# Nanobody substitutions against a Flavobacterium DUF86 domain-containing protein

Target, the DUF86 domain-containing protein: MAKSFAHCKAIGVKENYDFAETEAYDALIIKLTRNSDVFFQQIVKGYFKLKGEDHLFFIDRLNLLEKIGVIDSADALMELKSFRNQAVHEYSAVAFQELYEEAVQLTPFFQKTVSDFTNYLKREGAL

Starting nanobody, numbered sequentially along the chain: DVQLQASGGGSVQAGGSLRLSCVASQNIFRSALVGWYRQVPGSQRERVALIYGGYKDYAGSVEGRFTISRDNAKNSIYLQMNNLKPEDSAVYYCRALRRRSYWGQGTQVTVSS

Folding the sequences together gives this model.
Amino acid sequence: MAKSFAHCKAIGVKENYDFAETEAYDALIIKLTRNSDVFFQQIVKGYFKLKGEDHLFFIDRLNLLEKIGVIDSADALMELKSFRNQAVHEYSAVAFQELYEEAVQLTPFFQKTVSDFTNYLKREGAL
Amino acid sequence: DVQLQASGGGSVQAGGSLRLSCVASQNIFRSALVGWYRQVPGSQRERVALIYGGYKDYAGSVEGRFTISRDNAKNSIYLQMNNLKPEDSAVYYCRALRRRSYWGQGTQVTVSS
Repeated sequence: MAKSFAHCKAIGVKENYDFAETEAYDALIIKLTRNSDVFFQQIVKGYFKLKGEDHLFFIDRLNLLEKIGVIDSADALMELKSFRNQAVHEYSAVAFQELYEEAVQLTPFFQKTVSDFTNYLKREGAL
Repeated sequence: DVQLQASGGGSVQAGGSLRLSCVASQNIFRSALVGWYRQVPGSQRERVALIYGGYKDYAGSVEGRFTISRDNAKNSIYLQMNNLKPEDSAVYYCRALRRRSYWGQGTQVTVSS
């Protein structure tokens, strides 16, 4: 993901993209989606399962983590989870521009979220 | 269906301060990529500041002088502009990006030397 992010950041936000630039952004989006799914479905869910609270809905897990200050925004993470469906249905030049801009900005937010949760796990002795 | 209303513009002497506000008709700012942009006639809009979750970023020309903030309870974002310069004169727009862009109508800032 870090290599794809650096590549897309170097391309920047443009009105038009060539085929190679489009492939670079699509690769970033796929990696962001896959890595966020692993984080939510394996790491976060696994933590709540270890705490005996695997009955919680996804949004309730995120709201709890926000409430205790482990993550910055449950709503922003919910939008990240929804982001992949947006990518499949956007075909206009304006939509591509905005989709790619969103992907570039979501990446550092996701990386910070992972870092913050990892630090929390260390403090709790789960690592 | 989401409407953004920007306000707080005006005229000010160089070195002065202004605070811009943007109010959304729906609760969008908690989950959107949110920013302030500015435009001088004949130029492209430039991004001034953005906020997403806890992440903030500023244009180099305004860093240290401008501060973006969000009040989710009021469905509002703000731009505090300090130490204003004549080159900061522009129409300022708020934007929320979530699946598509929603733009405010703009508010004029004029800084006289």

All structures and outcomes here are computed predictions, with nothing measured in a lab.

## L to Y at position 97, R to Y at position 99

How do two tyrosines fare in CDR3?

Prediction: The modelled interface deteriorates sharply, leaving no reliable pose. Beforehand, L97 packs against target E98, E101 and E102, while R99 forms a salt bridge with target E79. Lost charge or added bulk could be responsible.

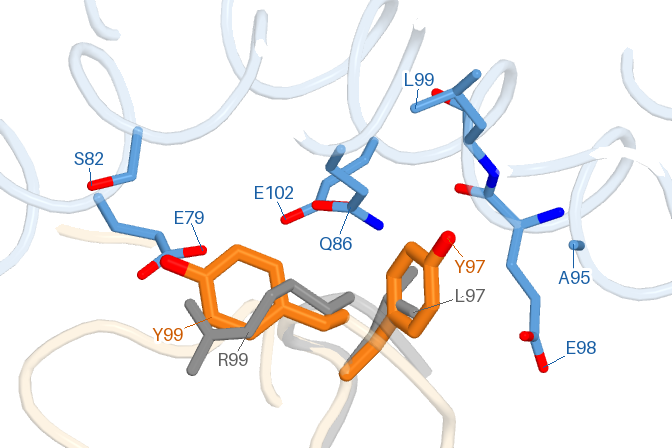
Both substitutions (old side chains gray, new orange) near target E79, E98 and E102 (blue). Here and below, any dashes link polar atoms that lie close in one sampled model; the text follows the consensus of the predictions, so the two can differ.

## Y to N at position 52, R to F at position 100

What happens when CDR2 loses a ring and CDR3 gains one?

Prediction: This is a far poorer predicted binder, with uncertain placement. Y52 contacts target A76, L106 and F109, a hydrophobic patch that asparagine may suit badly. R100 only grazes target E98, but its replacement could also matter.

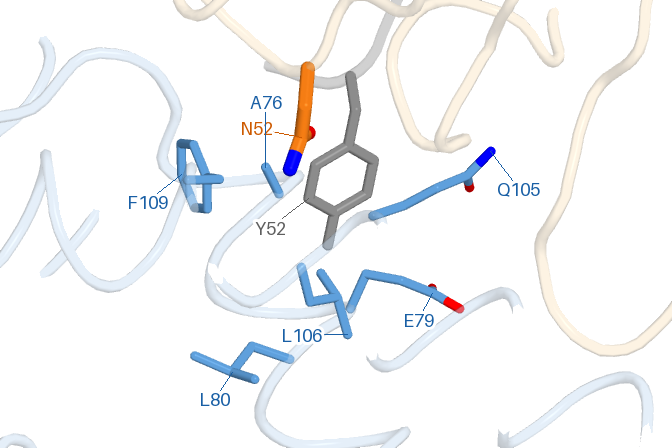
Y to N at position 52, near target A76, L106 and F109.

## R to Y at position 30, R to S at position 99

What follows when CDR1 and CDR3 each lose an arginine?

Prediction: The modelled interface deteriorates greatly, and no dependable pose emerges. Neutral side chains cannot keep the salt bridges from R30 to target D75 and from R99 to target E79, a plausible cause.

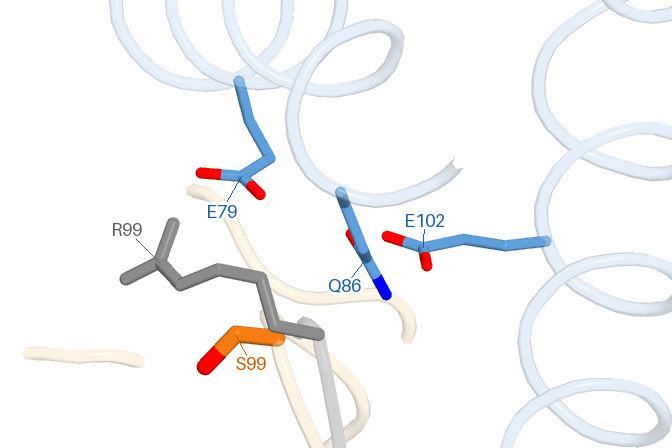
R to S at position 99, overlaid on the earlier pose near target E79 and Q86.

## R to E at position 30, L to W at position 50

How does a CDR1 charge reversal combine with a larger CDR2 residue?

Prediction: The mutant is a much poorer predicted binder and cannot be placed reliably. Glutamate may repel target D75, and tryptophan may crowd target Q105, which L50 only brushes.

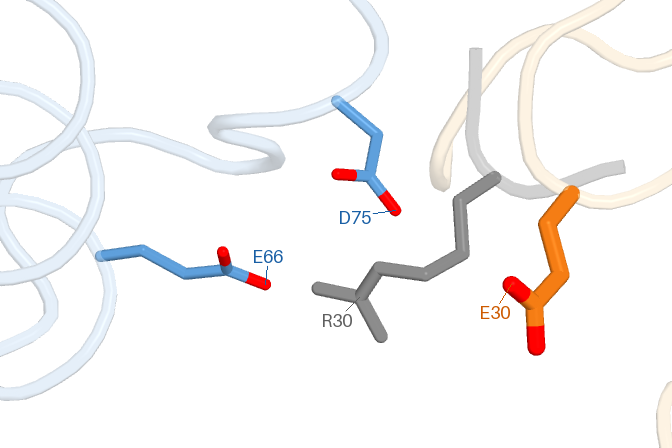
R to E at position 30, near target E66 and D75.

## Y to I at position 52, Y to H at position 55

What does replacing both CDR2 tyrosines do?

Prediction: The modelled interface improves greatly, making this the best design so far. Position 52 gives up its hydrogen bond to the target's A76 backbone and now lies against target Q105 and L106. H55 keeps the contact with target P108 and adds F109. Binder L33 and Y37 also reach target E101, suggesting that the smaller side chains let the nanobody settle differently. Both substitutions carry forward.

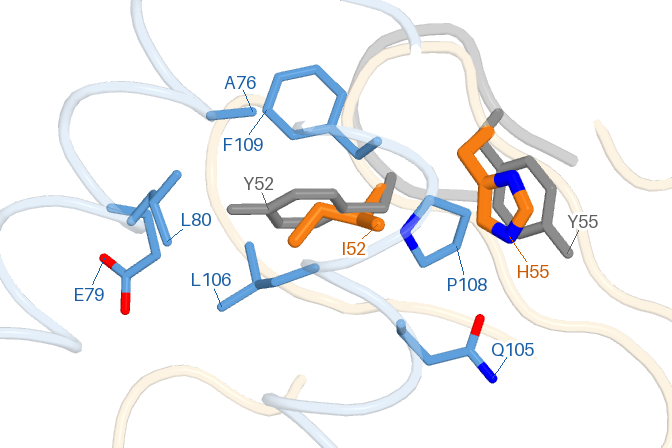
Y to I at position 52 and Y to H at position 55, near target L106, P108 and F109.

## G to R at position 54, L to R at position 97

How do extra arginines in CDR2 and CDR3 fare?

Prediction: They yield a far poorer predicted binder with no trustworthy pose. G54 skims target D72 and F109, and L97 rests against target glutamates. Nearby acids evidently do not guarantee a gain from positive charge.

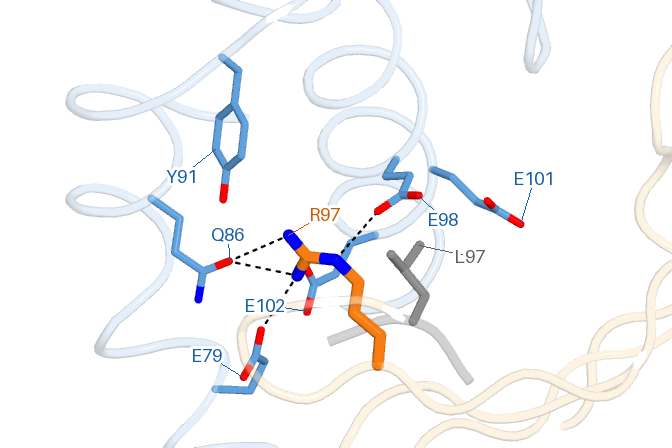
L to R at position 97, near target E98, E101 and E102.

## G to R at position 54

What does the CDR2 arginine do alone?

Prediction: Again the modelled interface deteriorates sharply. With H55 next door, the loop may not accommodate a long side chain near target D72, though without a reliable pose the cause stays unclear.

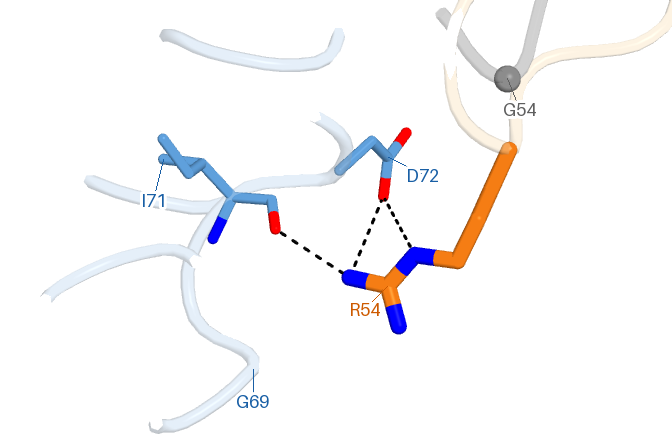
G to R at position 54, near target G69, I71 and D72.

## A to Y at position 32, L to Q at position 33

What comes of changing these CDR1 neighbors?

Prediction: The result is a much poorer predicted binder. Position 33 trades packing against target E101 and Q105 for an E102 contact and a Q105 hydrogen bond. Position 32 makes no lasting contact in either form. Despite gains elsewhere, binder R30 and S31 lose packing against target D75, and binder D57 loses its salt bridge to target K9, perhaps because the nanobody shifts.

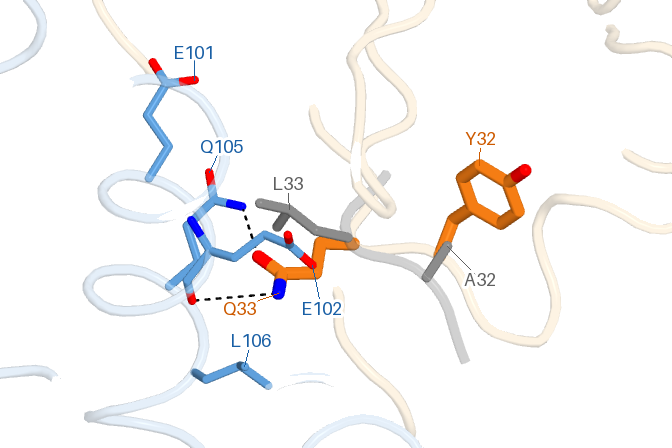
A to Y at position 32 and L to Q at position 33, with target E102 and Q105.

## F to S at position 29, H to Y at position 55

How does a CDR1 serine pair with restoring a CDR2 tyrosine?

Prediction: The modelled interface deteriorates greatly. Y55 keeps target P108 and F109 and adds K112, while binder I52 moves from target Q105 and L106 to F109. Neither F29 nor S29 steadily touches the target. Phenylalanine may support CDR1 internally, but the contacts do not settle this.

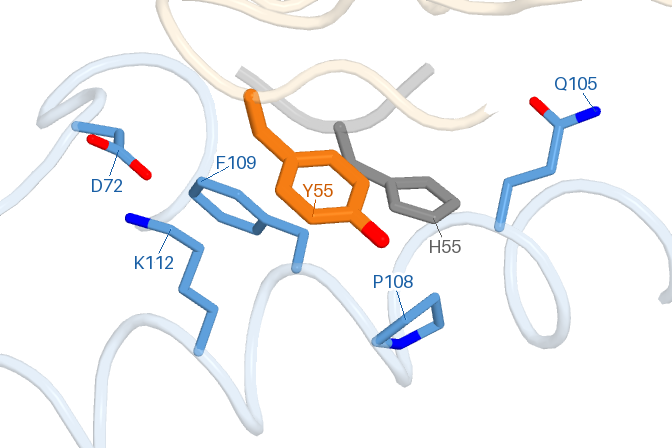
H to Y at position 55, near target P108, F109 and K112.

## S to L at position 31, H to L at position 55

What do leucines in CDR1 and CDR2 bring?

Prediction: This mutant is a far poorer predicted binder, with its pose unresolved. Leucine may fit poorly where S31 meets target D75, or fail to mimic the H55 ring against target P108 and F109.

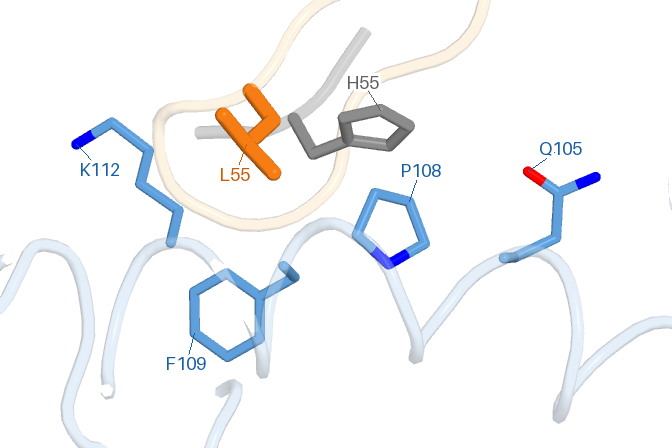
H to L at position 55, near target P108 and F109.

## G to Q at position 54, L to M at position 97

How do flexible, neutral side chains fare in CDR2 and CDR3?

Prediction: The modelled interface deteriorates. Q54 gains packing and a backbone hydrogen bond with target D72, but M97 retains only target E102 of the glutamates that leucine touches. That loss, or shifts around binder I52, may outweigh the gain.

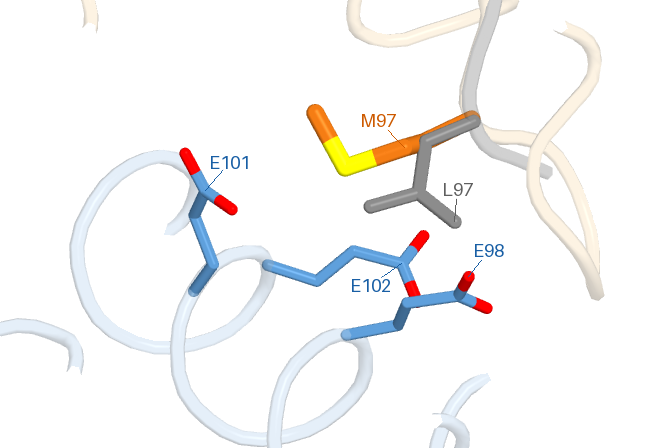
L to M at position 97, near target E98, E101 and E102.

## G to R at position 54, H to Y at position 55

What happens when these CDR2 substitutions come together?

Prediction: The mutant is a better predicted binder and becomes the best design so far. Where glycine makes little contact, R54 packs against target D72 and hydrogen-bonds to the backbone of target I71 and D72. Y55 adds target D72 and K112 to histidine's partners. Since R54 fares badly beside H55, its effect appears to depend on its neighbor.

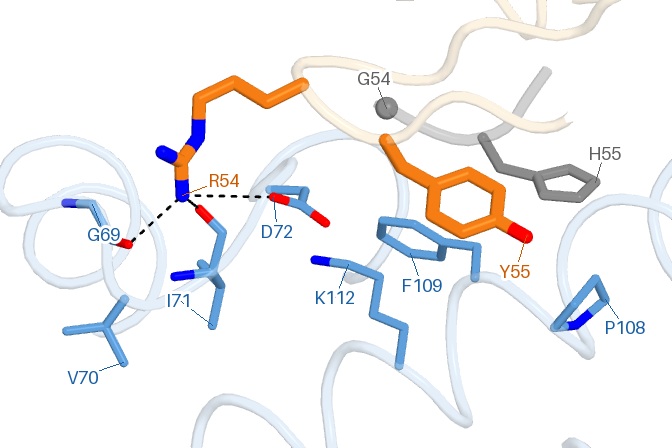
G to R at position 54 and H to Y at position 55, near target I71, D72 and F109.

## Y to R at position 55, R to Y at position 100

What if CDR2 and CDR3 exchange a tyrosine and an arginine?

Prediction: The modelled interface deteriorates severely, with no credible pose. Arginine removes the ring lying against target P108 and F109 and may repel target K112. R100 hardly reaches target E98, though its substitution may contribute.

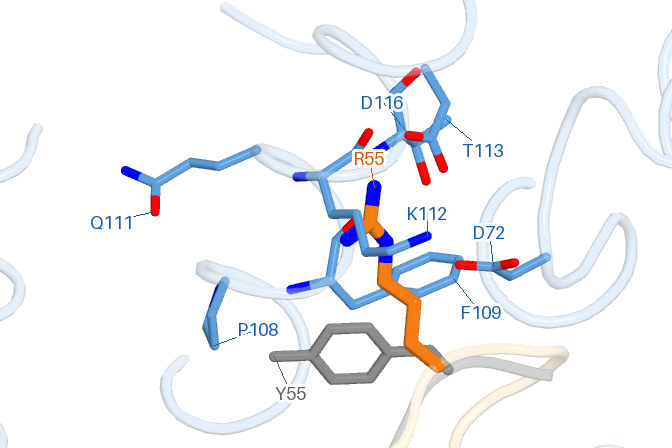
Y to R at position 55, overlaid on the earlier pose near target P108, F109 and K112.

## L to Q at position 33

How does this CDR1 glutamine fare with A32 unchanged?

Prediction: The modelled interface improves, giving a new best design so far. Q33 keeps leucine's packing against target E102 and L106 and hydrogen-bonds to target E102 and Q105, so an amide seems to suit this partly polar patch. Binder R47 also gains a hydrogen bond to target Q105. The earlier setback may reflect Y32, although CDR2 now differs too.

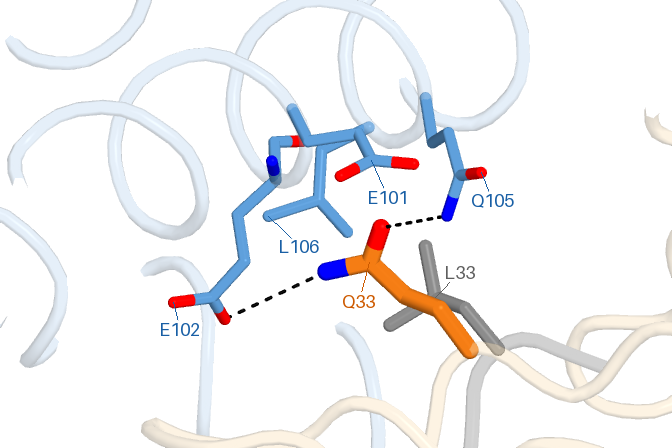
L to Q at position 33, near target E102, Q105 and L106.

## L to I at position 97, R to G at position 99

What follows from reshaping one CDR3 side chain and removing another?

Prediction: This is a poorer predicted binder. I97 keeps target E102 but loses E101, and G99 forfeits the salt bridge to target E79 and the contact with Q86. Binder R30 also loses its bridge to target D75, so reduced charge pairing is a likely contributor.

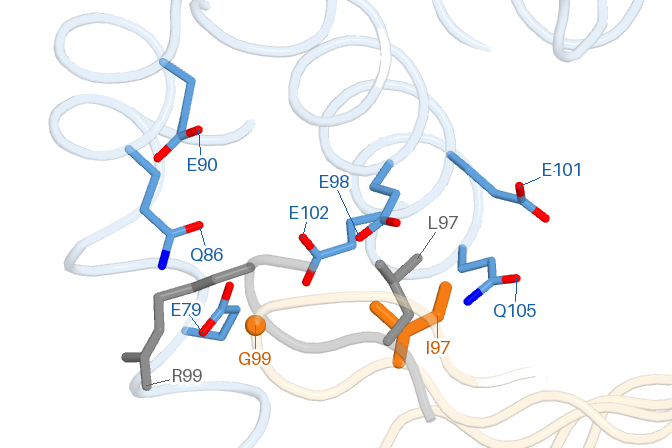
L to I at position 97 and R to G at position 99, near target E79, Q86 and E102.

## L to F at position 50, R to Y at position 99

How do rings fare at these CDR2 and CDR3 sites?

Prediction: The modelled interface deteriorates greatly. Y99 still touches target Q86 but cannot form the salt bridge to E79. F50, like leucine, contacts target Q105, yet binder Q33 and R47 lose their hydrogen bonds to it, possibly through crowding.

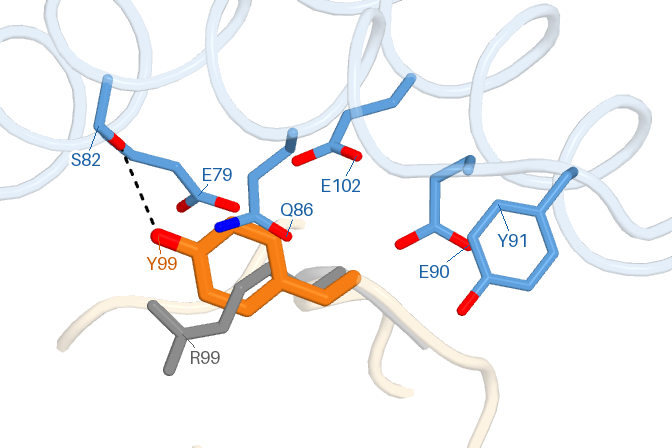
R to Y at position 99, near target E79 and Q86.

## The resulting design

The best design overall, a far better predicted binder than the start, carries L to Q at position 33, Y to I at position 52 and G to R at position 54. Position 55 is back to tyrosine.

Final sequence: DVQLQASGGGSVQAGGSLRLSCVASQNIFRSAQVGWYRQVPGSQRERVALIIGRYKDYAGSVEGRFTISRDNAKNSIYLQMNNLKPEDSAVYYCRALRRRSYWGQGTQVTVSS

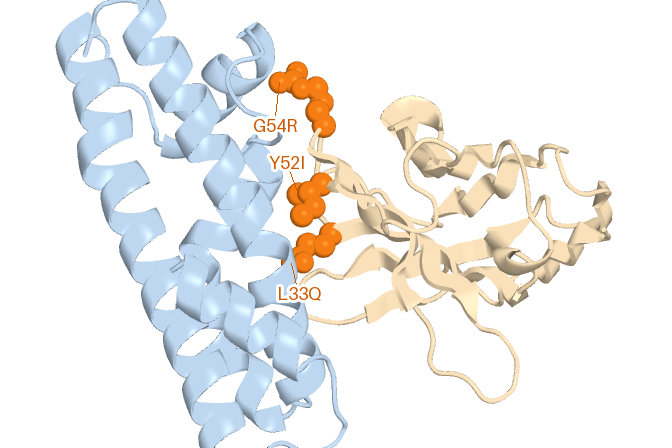
The final complex, with the target pale blue, the binder pale orange and side chains that differ from the start as orange spheres.

## What the predictions favor

The predictions favor arginines at binder positions 30, 95 and 99, paired with target D75, E79 and E101 in the order R30–D75, R95–E101 and R99–E79; position 95 is untested. Around target Q105, they favor hydrogen-bonding side chains: Q33, supported by framework Y37 and R47. Medium aliphatic residues at binder positions 50, 52 and 97 supply packing. A ring at binder position 55 covers target P108 and F109, and R54 engages the target's I71–D72 loop when that ring is tyrosine.

They disfavor removing the salt bridges, enlarging position 50, replacing L97, losing the ring at 55 or pairing R54 with H55. Most of these cautions come from double mutants, so the individual causes remain uncertain.